# Mutations in a minibinder against PurS

The target is bacterial phosphoribosylformylglycinamidine synthase subunit PurS.

Target sequence: MTTQADGAKRWLAQVYVSLKPAVNDPQGLAVRDGLHMLGYDEVDGVRVGKYLTLTLSAPDQATAEARVAAMCEQLLANPVMERYEFQVSEADGEAQPRGEG

Starting binder: SEFIRLVVYNKDNAREELDKALEKVKDKLTEEDIKEIKEAVDEVLKNVEKLGPFLKLTEYTLSSGKTLMIFSEYYPDYGILRIVPIIRN

Modelled complex:
């Protein structure tokens, strides 16, 4: 096997969107206050964010990552208020290479 | 398929931001398309208090037959709005 791919693979992207550090989080503050009432005084802060899982087709991981980054820049994260991180892995049951000999 | 993506962030300057974004793509849209996009964004702005810090989709069919999808969200504690109109040609 030198240059042939088995076709487009399936990928799982786990996307974590969170508020930038300087942005106040009123929901997080409320959760922290609730934890304090329950006796978890050791909690200094809580930040609430979004977790998105995407499945997508791409020929390789680098392509999948580039596409996910573009999705985050164009839609999934608000660049004024949020930052994002993501991890890309082959999707279970659909991402296995076939016929590589 | 080709699409046109716009972005508006500031509630107080939303119309100016939209006008600037539309100017960059006016050669891909009819005058009626532009009018209808502005009207749809104005409707989102009238109802900004109903938005939250998560994406909401509103979909329109323009009189040209094009699809306009508007993703919107609003962070009231900061006065930060994001409106992302997307048009499919």
């Amino acid at each position: 096997m030198t240059t042939q791919a088995d076709g487009a693979k399936r990928w799982l992207a786990q996307v974590y969107v969170s508020l930038k550090p300087a942005v106040n989080d009123p929901q997080g503050l409320a959760v922290r206050d609730g934890l304090h009432m329950l006796g978890y005084d050791e909690v200094d802060g809580v930040r609430v964010g979004k977790y998105l899982t995407l499945t997508l087709s791409a020929p390789d991981q680098a392509t999948a990552e580039a596409r996910v980054a573009a999705m985050c820049e164009q839609l999934l994260a608000n660049p004024v208020m949020e930052r994002y991180e993501f991890q890309v892995s082959e999707a279970d049951g659909e991402a296995q290479p076939r016929g590589e000999g | 398929s080709e699409f046109i993506r716009l972005v508006v962030y500031n509630k107080d300057n939303a119309r100016e931001e939209l006008d600037k974004a539309l100017e960059k793509v006016k050669d891909k849209l009819t005058e009626e398309d532009i009018k209808e996009i502005k009207e749809a964004v104005d409707e989102v702005l009238k109802n900004v208090e109903k938005l939250g810090p998560f994406l909401k989709l509103t979909e329109y069919t323009l009189s040209s037959g094009k699809t306009l999808m508007i993703f919107s969200e609003y962070y009231p504690d900061y006065g930060i709005l994001r409106i992302v109109p997307i048009i499919r040609n």

None of these binders has been made or assayed; all structures and binding outcomes are computed predictions.

## Trial 1: D77N/Y78F

D77N/Y78F removes a charge and a hydroxyl from a loop of the starting binder, which has no reliable placement on the target. The call is that predicted binding is down. The variant is also unplaced, so contacts offer no explanation, and the start remains the incumbent.

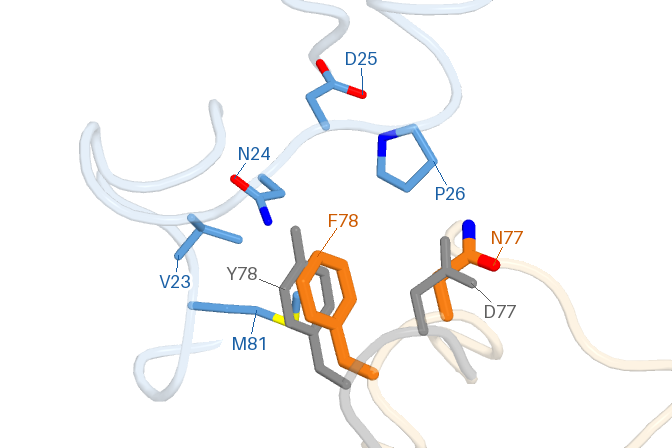
D77N/Y78F, with old side chains in gray, new ones in orange, and target V23, N24, P26 and M81 in blue. In every panel, a dashed line is a polar contact in that particular model; a bond that most other predictions lack is treated as absent in the text.

## Trial 2: E73D

E73D shortens an acidic side chain in the binder's second strand, where no contacts can yet be assigned. The mutation is predicted to strengthen the interaction and is kept. The binder now docks convincingly, with D73 hydrogen-bonding to target N78 despite the like charge of target E82 nearby. The shorter side chain may fit this spot more easily.

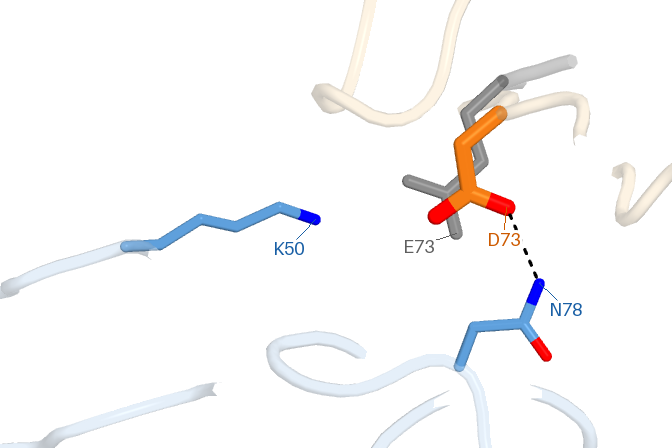
E73D with target K50 and N78.

## Trial 3: D73H/R82E

D73H/R82E replaces binder D73, the partner of target N78, and reverses the charge of third-strand R82, which rests against N78 and hydrogen-bonds to the backbone of target L75 and A77. With the incumbent as the baseline, the pair sharply lowers predicted affinity. Reliable docking is lost. Glutamate cannot donate arginine's hydrogen bonds, a plausible cause, although the histidine may contribute.

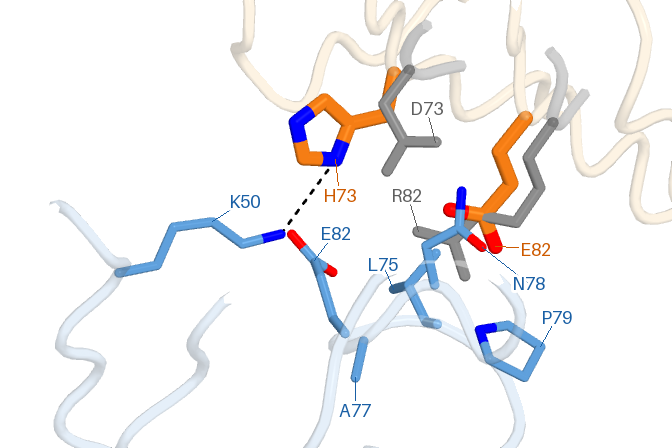
D73H/R82E with target L75, A77, N78 and E82.

## Trial 4: Y78Q

Y78Q replaces a binder loop tyrosine that lies against target V23 and M81 and hydrogen-bonds to the backbone of target N24. In this variant the modelled interaction is roughly preserved, and the incumbent stays. Q78 retains only the M81 contact, suggesting that the tyrosine's other contacts add little.

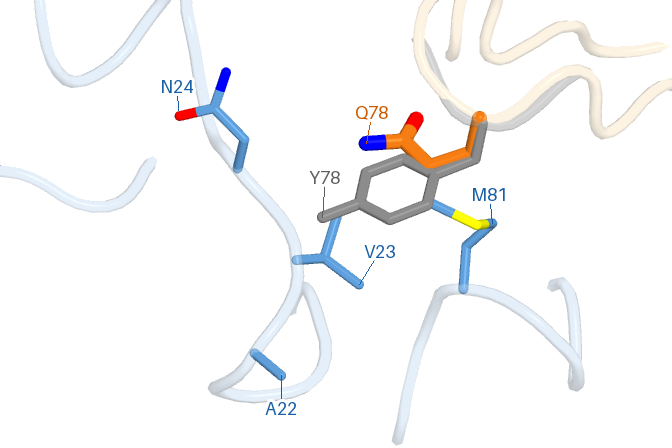
Y78Q with target V23, N24 and M81.

## Trial 5: R5Y/R82F

R5Y/R82F puts aromatic rings in place of binder loop residue R5, which contacts target Q74 and hydrogen-bonds to its backbone, and R82, which engages the target backbone at L75 and A77. The model says the pair greatly weakens the interface. No dependable binding mode remains. Phenylalanine's inability to hydrogen-bond may be responsible, but the two mutations are not separated.

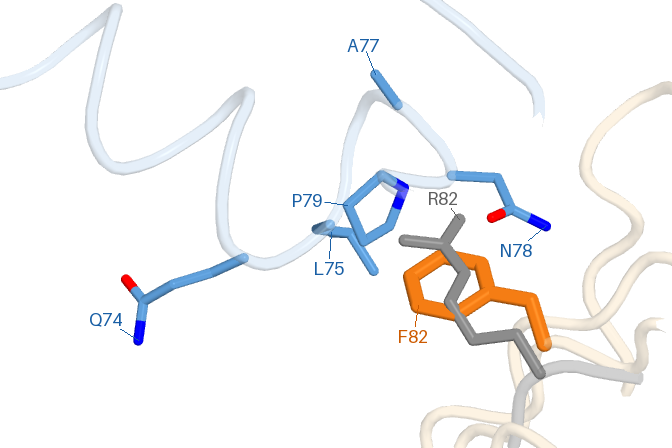
R82F with target Q74, L75, A77 and N78.

## Trial 6: D77E/R82K

D77E/R82K conserves charge at binder loop residue D77, which grazes target P26, and at R82, beside target L75, A77 and N78. Relative to the incumbent, the variant is expected to bind worse. It cannot be placed with confidence. Lysine may be a poor substitute for the broad hydrogen-bond-donating guanidinium group, though D77E is not ruled out here.

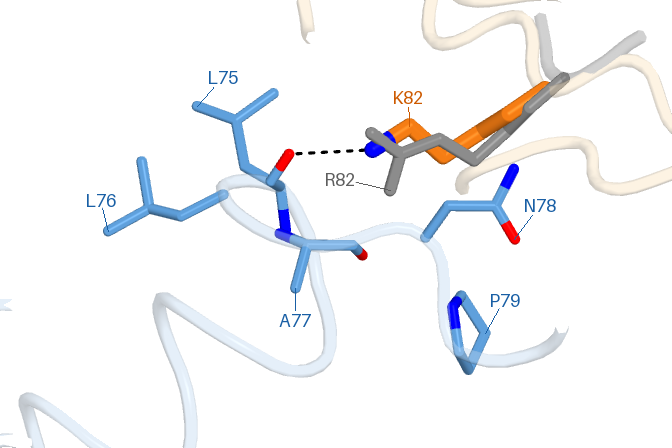
R82K with target L75, A77 and N78.

## Trial 7: R82M

R82M changes only the binder arginine that bonds to the backbone of target L75 and A77. Here the call is a drop in predicted binding. Docking again becomes uncertain. Methionine is long and flexible but neutral and donates no side-chain hydrogen bonds, so this single mutation points to the arginine's head group as important.

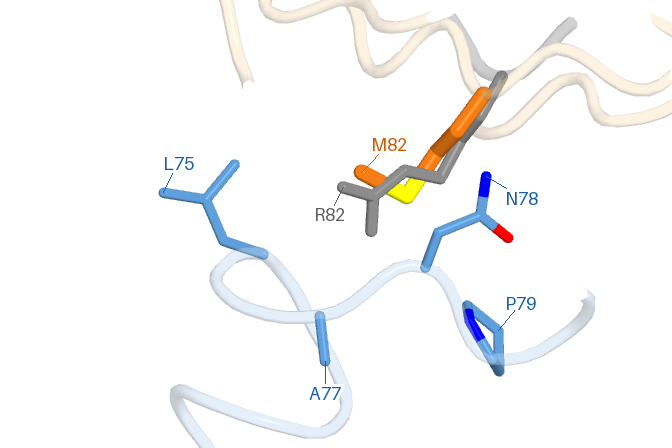
R82M with target L75, A77, N78 and P79.

## Trial 8: T58K/I80V

T58K/I80V alters binder T58, a first-strand residue without persistent target contact, and trims third-strand I80, which sits against target V80 and M81. The pair strengthens the predicted interaction and becomes the incumbent. Binder V80 keeps the same hydrophobic partners, and K58 gains none. Valine evidently suffices, but the contacts do not explain the gain or assign it to either mutation.

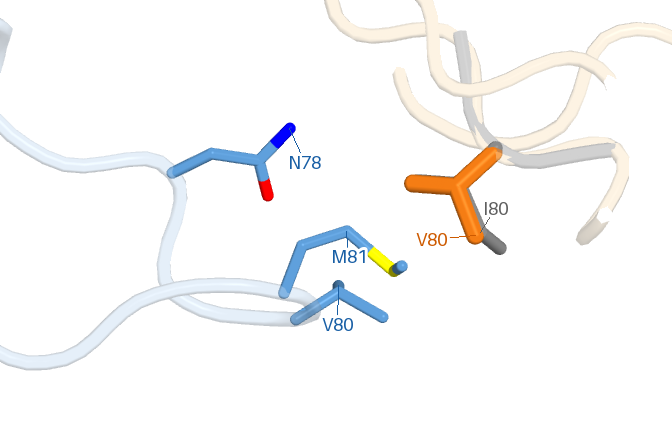
Binder I80V with target N78, V80 and M81.

## Trial 9: F54D

F54D puts an acid in place of a binder loop phenylalanine that leans on target K50. Against the incumbent, it raises computed affinity and is carried forward. D54 only brushes K50. Longer-range attraction to the lysine is a possible reason, since no salt bridge is seen.

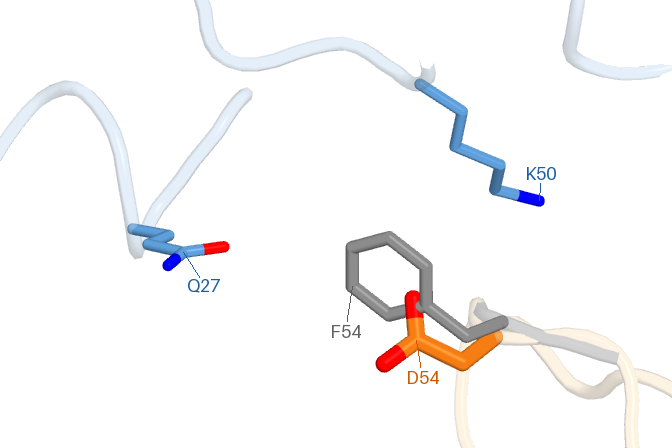
F54D with target Q27 and K50.

## Trial 10: F3Y/E36K

F3Y/E36K adds a hydroxyl near the binder's N-terminus and reverses a charge in its second helix; neither original residue consistently touches the target. In this variant the predicted interaction is about the same, and neither mutation is kept. Y3 hydrogen-bonds to target Q74 without evident benefit, perhaps because such a bond merely replaces one to water.

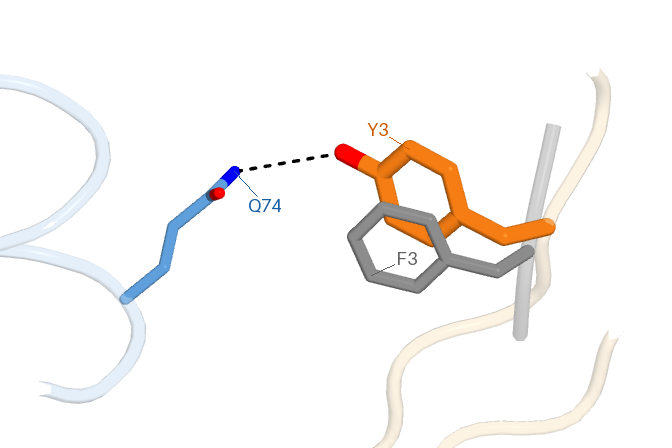
F3Y with target Q74.

## Trial 11: Y9K/D54R

Y9K/D54R introduces positive charges at two binder loop positions: Y9, which covers target P79 and V80, and D54, which skims target K50. The model says the interface is much weaker. K9 hardly reaches P79, R54 has no lasting contact, and the backbone of binder P53 loses its hydrogen bond to K50. Lost hydrophobic packing and repulsion from K50 could both contribute.

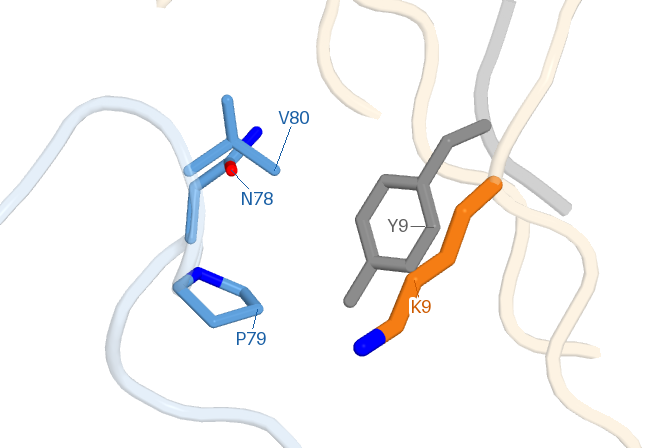
Y9K with target N78, P79 and V80.

## Trial 12: D73E

D73E restores the starting glutamate where binder D73 hydrogen-bonds to target N78, close to target E82. Relative to the incumbent, it is predicted to bind worse. E73 still bonds to N78, also presses against it, and remains near E82, but the bond from binder P53 to target K50 disappears. The extra methylene may shift the binder, consistent with the preference for aspartate in trial 2.

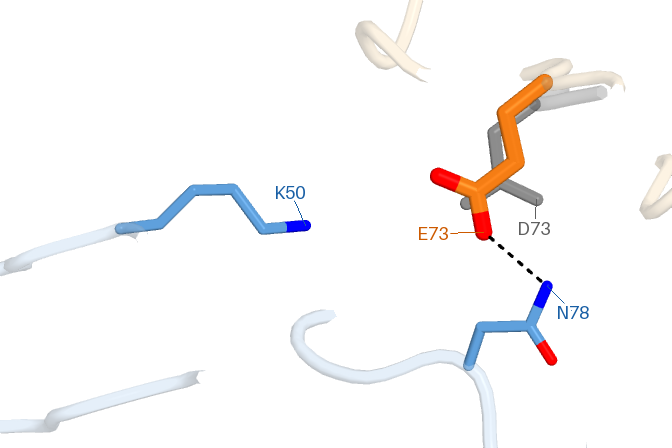
D73E with target K50 and N78.

## Trial 13: F3Y

F3Y alone modifies the binder loop phenylalanine that has no regular target partner. The call for predicted binding is essentially flat, so F3 stays. This time Y3 makes no stable contact, suggesting that its bond to target Q74 in trial 10 is incidental.

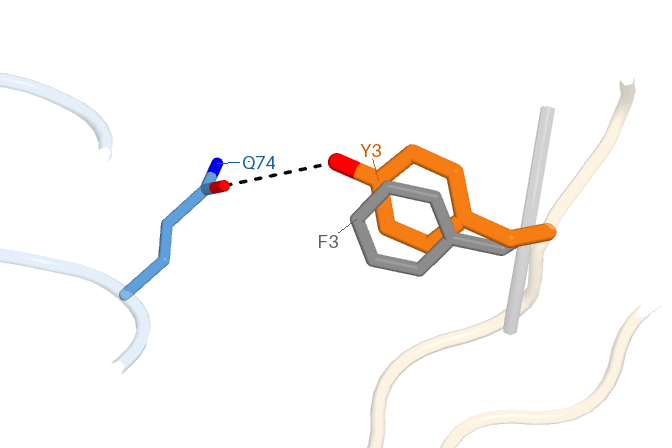
F3Y with target Q74.

## Trial 14: R5K/R82Q

R5K/R82Q replaces binder R5, now simply resting on target Q74, and R82, which contacts target N78 and bonds to the L75 and A77 backbone. The pair is predicted to weaken the interaction. K5 and Q82 keep the packing and binder V84 gains contact with target L75, but the backbone bonds from position 82 vanish. Their loss is the likeliest cause, in line with R82M.

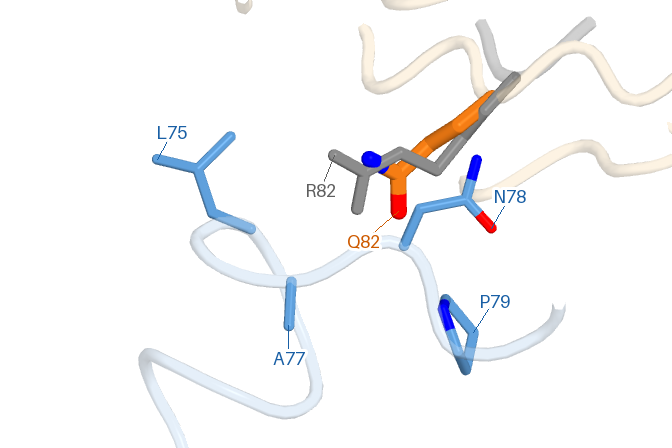
R82Q with target L75, A77 and N78.

## Trial 15: L57G/D77E

L57G/D77E removes a side chain from the binder's first strand and lengthens a loop acid; neither residue has a steady target partner in the incumbent. From that baseline, the pair raises predicted affinity and is adopted. E77 lies against target N24 and hydrogen-bonds to it, while G57 stays out of contact. Glutamate's longer reach plausibly helps, although it is not isolated from L57G. If so, the decline in trial 6 probably reflects R82K.

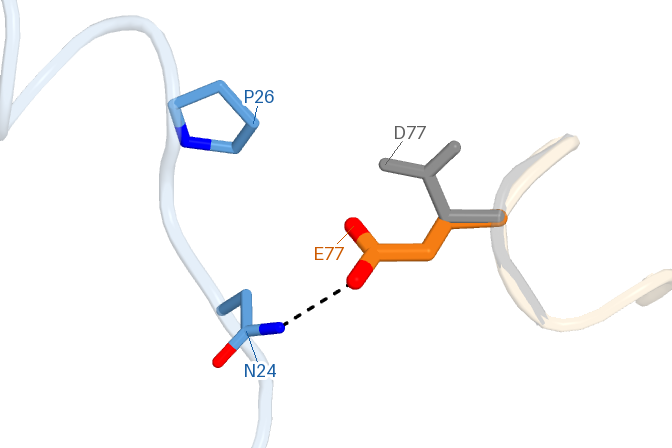
D77E with target N24 and P26.

## Trial 16: Y75I/R82I

Y75I/R82I replaces binder Y75, a second-strand residue that contacts target L19, M81 and E82 and hydrogen-bonds to E82, along with R82, the partner of target L75, A77 and N78. In this variant the modelled interaction is greatly weakened. The binder has no trustworthy placement. Isoleucine cannot supply either side chain's hydrogen bonds, a likely reason, but the share due to Y75I is unknown.

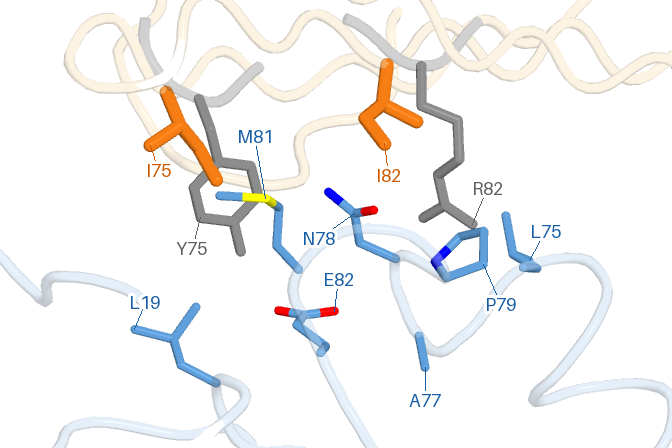
Y75I/R82I with target L19, L75, A77, N78, M81 and E82.

## The resulting design

The best design comes from trial 15 and carries F54D/L57G/T58K/E73D/D77E/I80V. It is predicted to bind far better than the start, with a confidently modelled interface.

Final binder: SEFIRLVVYNKDNAREELDKALEKVKDKLTEEDIKEIKEAVDEVLKNVEKLGPDLKGKEYTLSSGKTLMIFSDYYPEYGVLRIVPIIRN

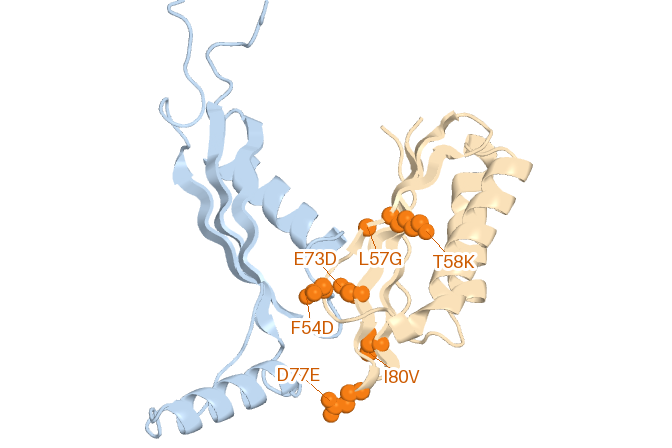
The final complex, with the target in pale blue, the binder in pale orange, and side chains that differ from the start as orange spheres.

## What PurS wants from a binder

The predictions favor strands and loops that cover the target from Q74 to E82. The best-supported requirements are an arginine at binder position 82, hydrogen-bonding to the backbone of target L75 and A77, and a short acid at binder position 73, bonding to target N78.

Aromatic and aliphatic side chains surround these polar contacts. Binder Y9 covers target P79 and V80, binder Y75 meets target L19 and M81 while bonding to E82, and binder V80 meets target V80 and M81; none is tested alone. Binder L55, F71 and V84, never mutated, gather on target L75.

Elsewhere, the predictions favor aspartate at binder position 54, near target K50, and possibly glutamate at 77, reaching target N24. Binder R5 engages target Q74, and binder position 78 accepts tyrosine or glutamine.

The changes to avoid are replacing binder R82, even with lysine, and lengthening D73. On evidence from paired mutations only, the predictions also disfavor positive charges at binder positions 9 and 54 and the loss of Y75. Both variants that specifically lose the bond between the binder P53 backbone and target K50 fare worse, so it appears worth preserving.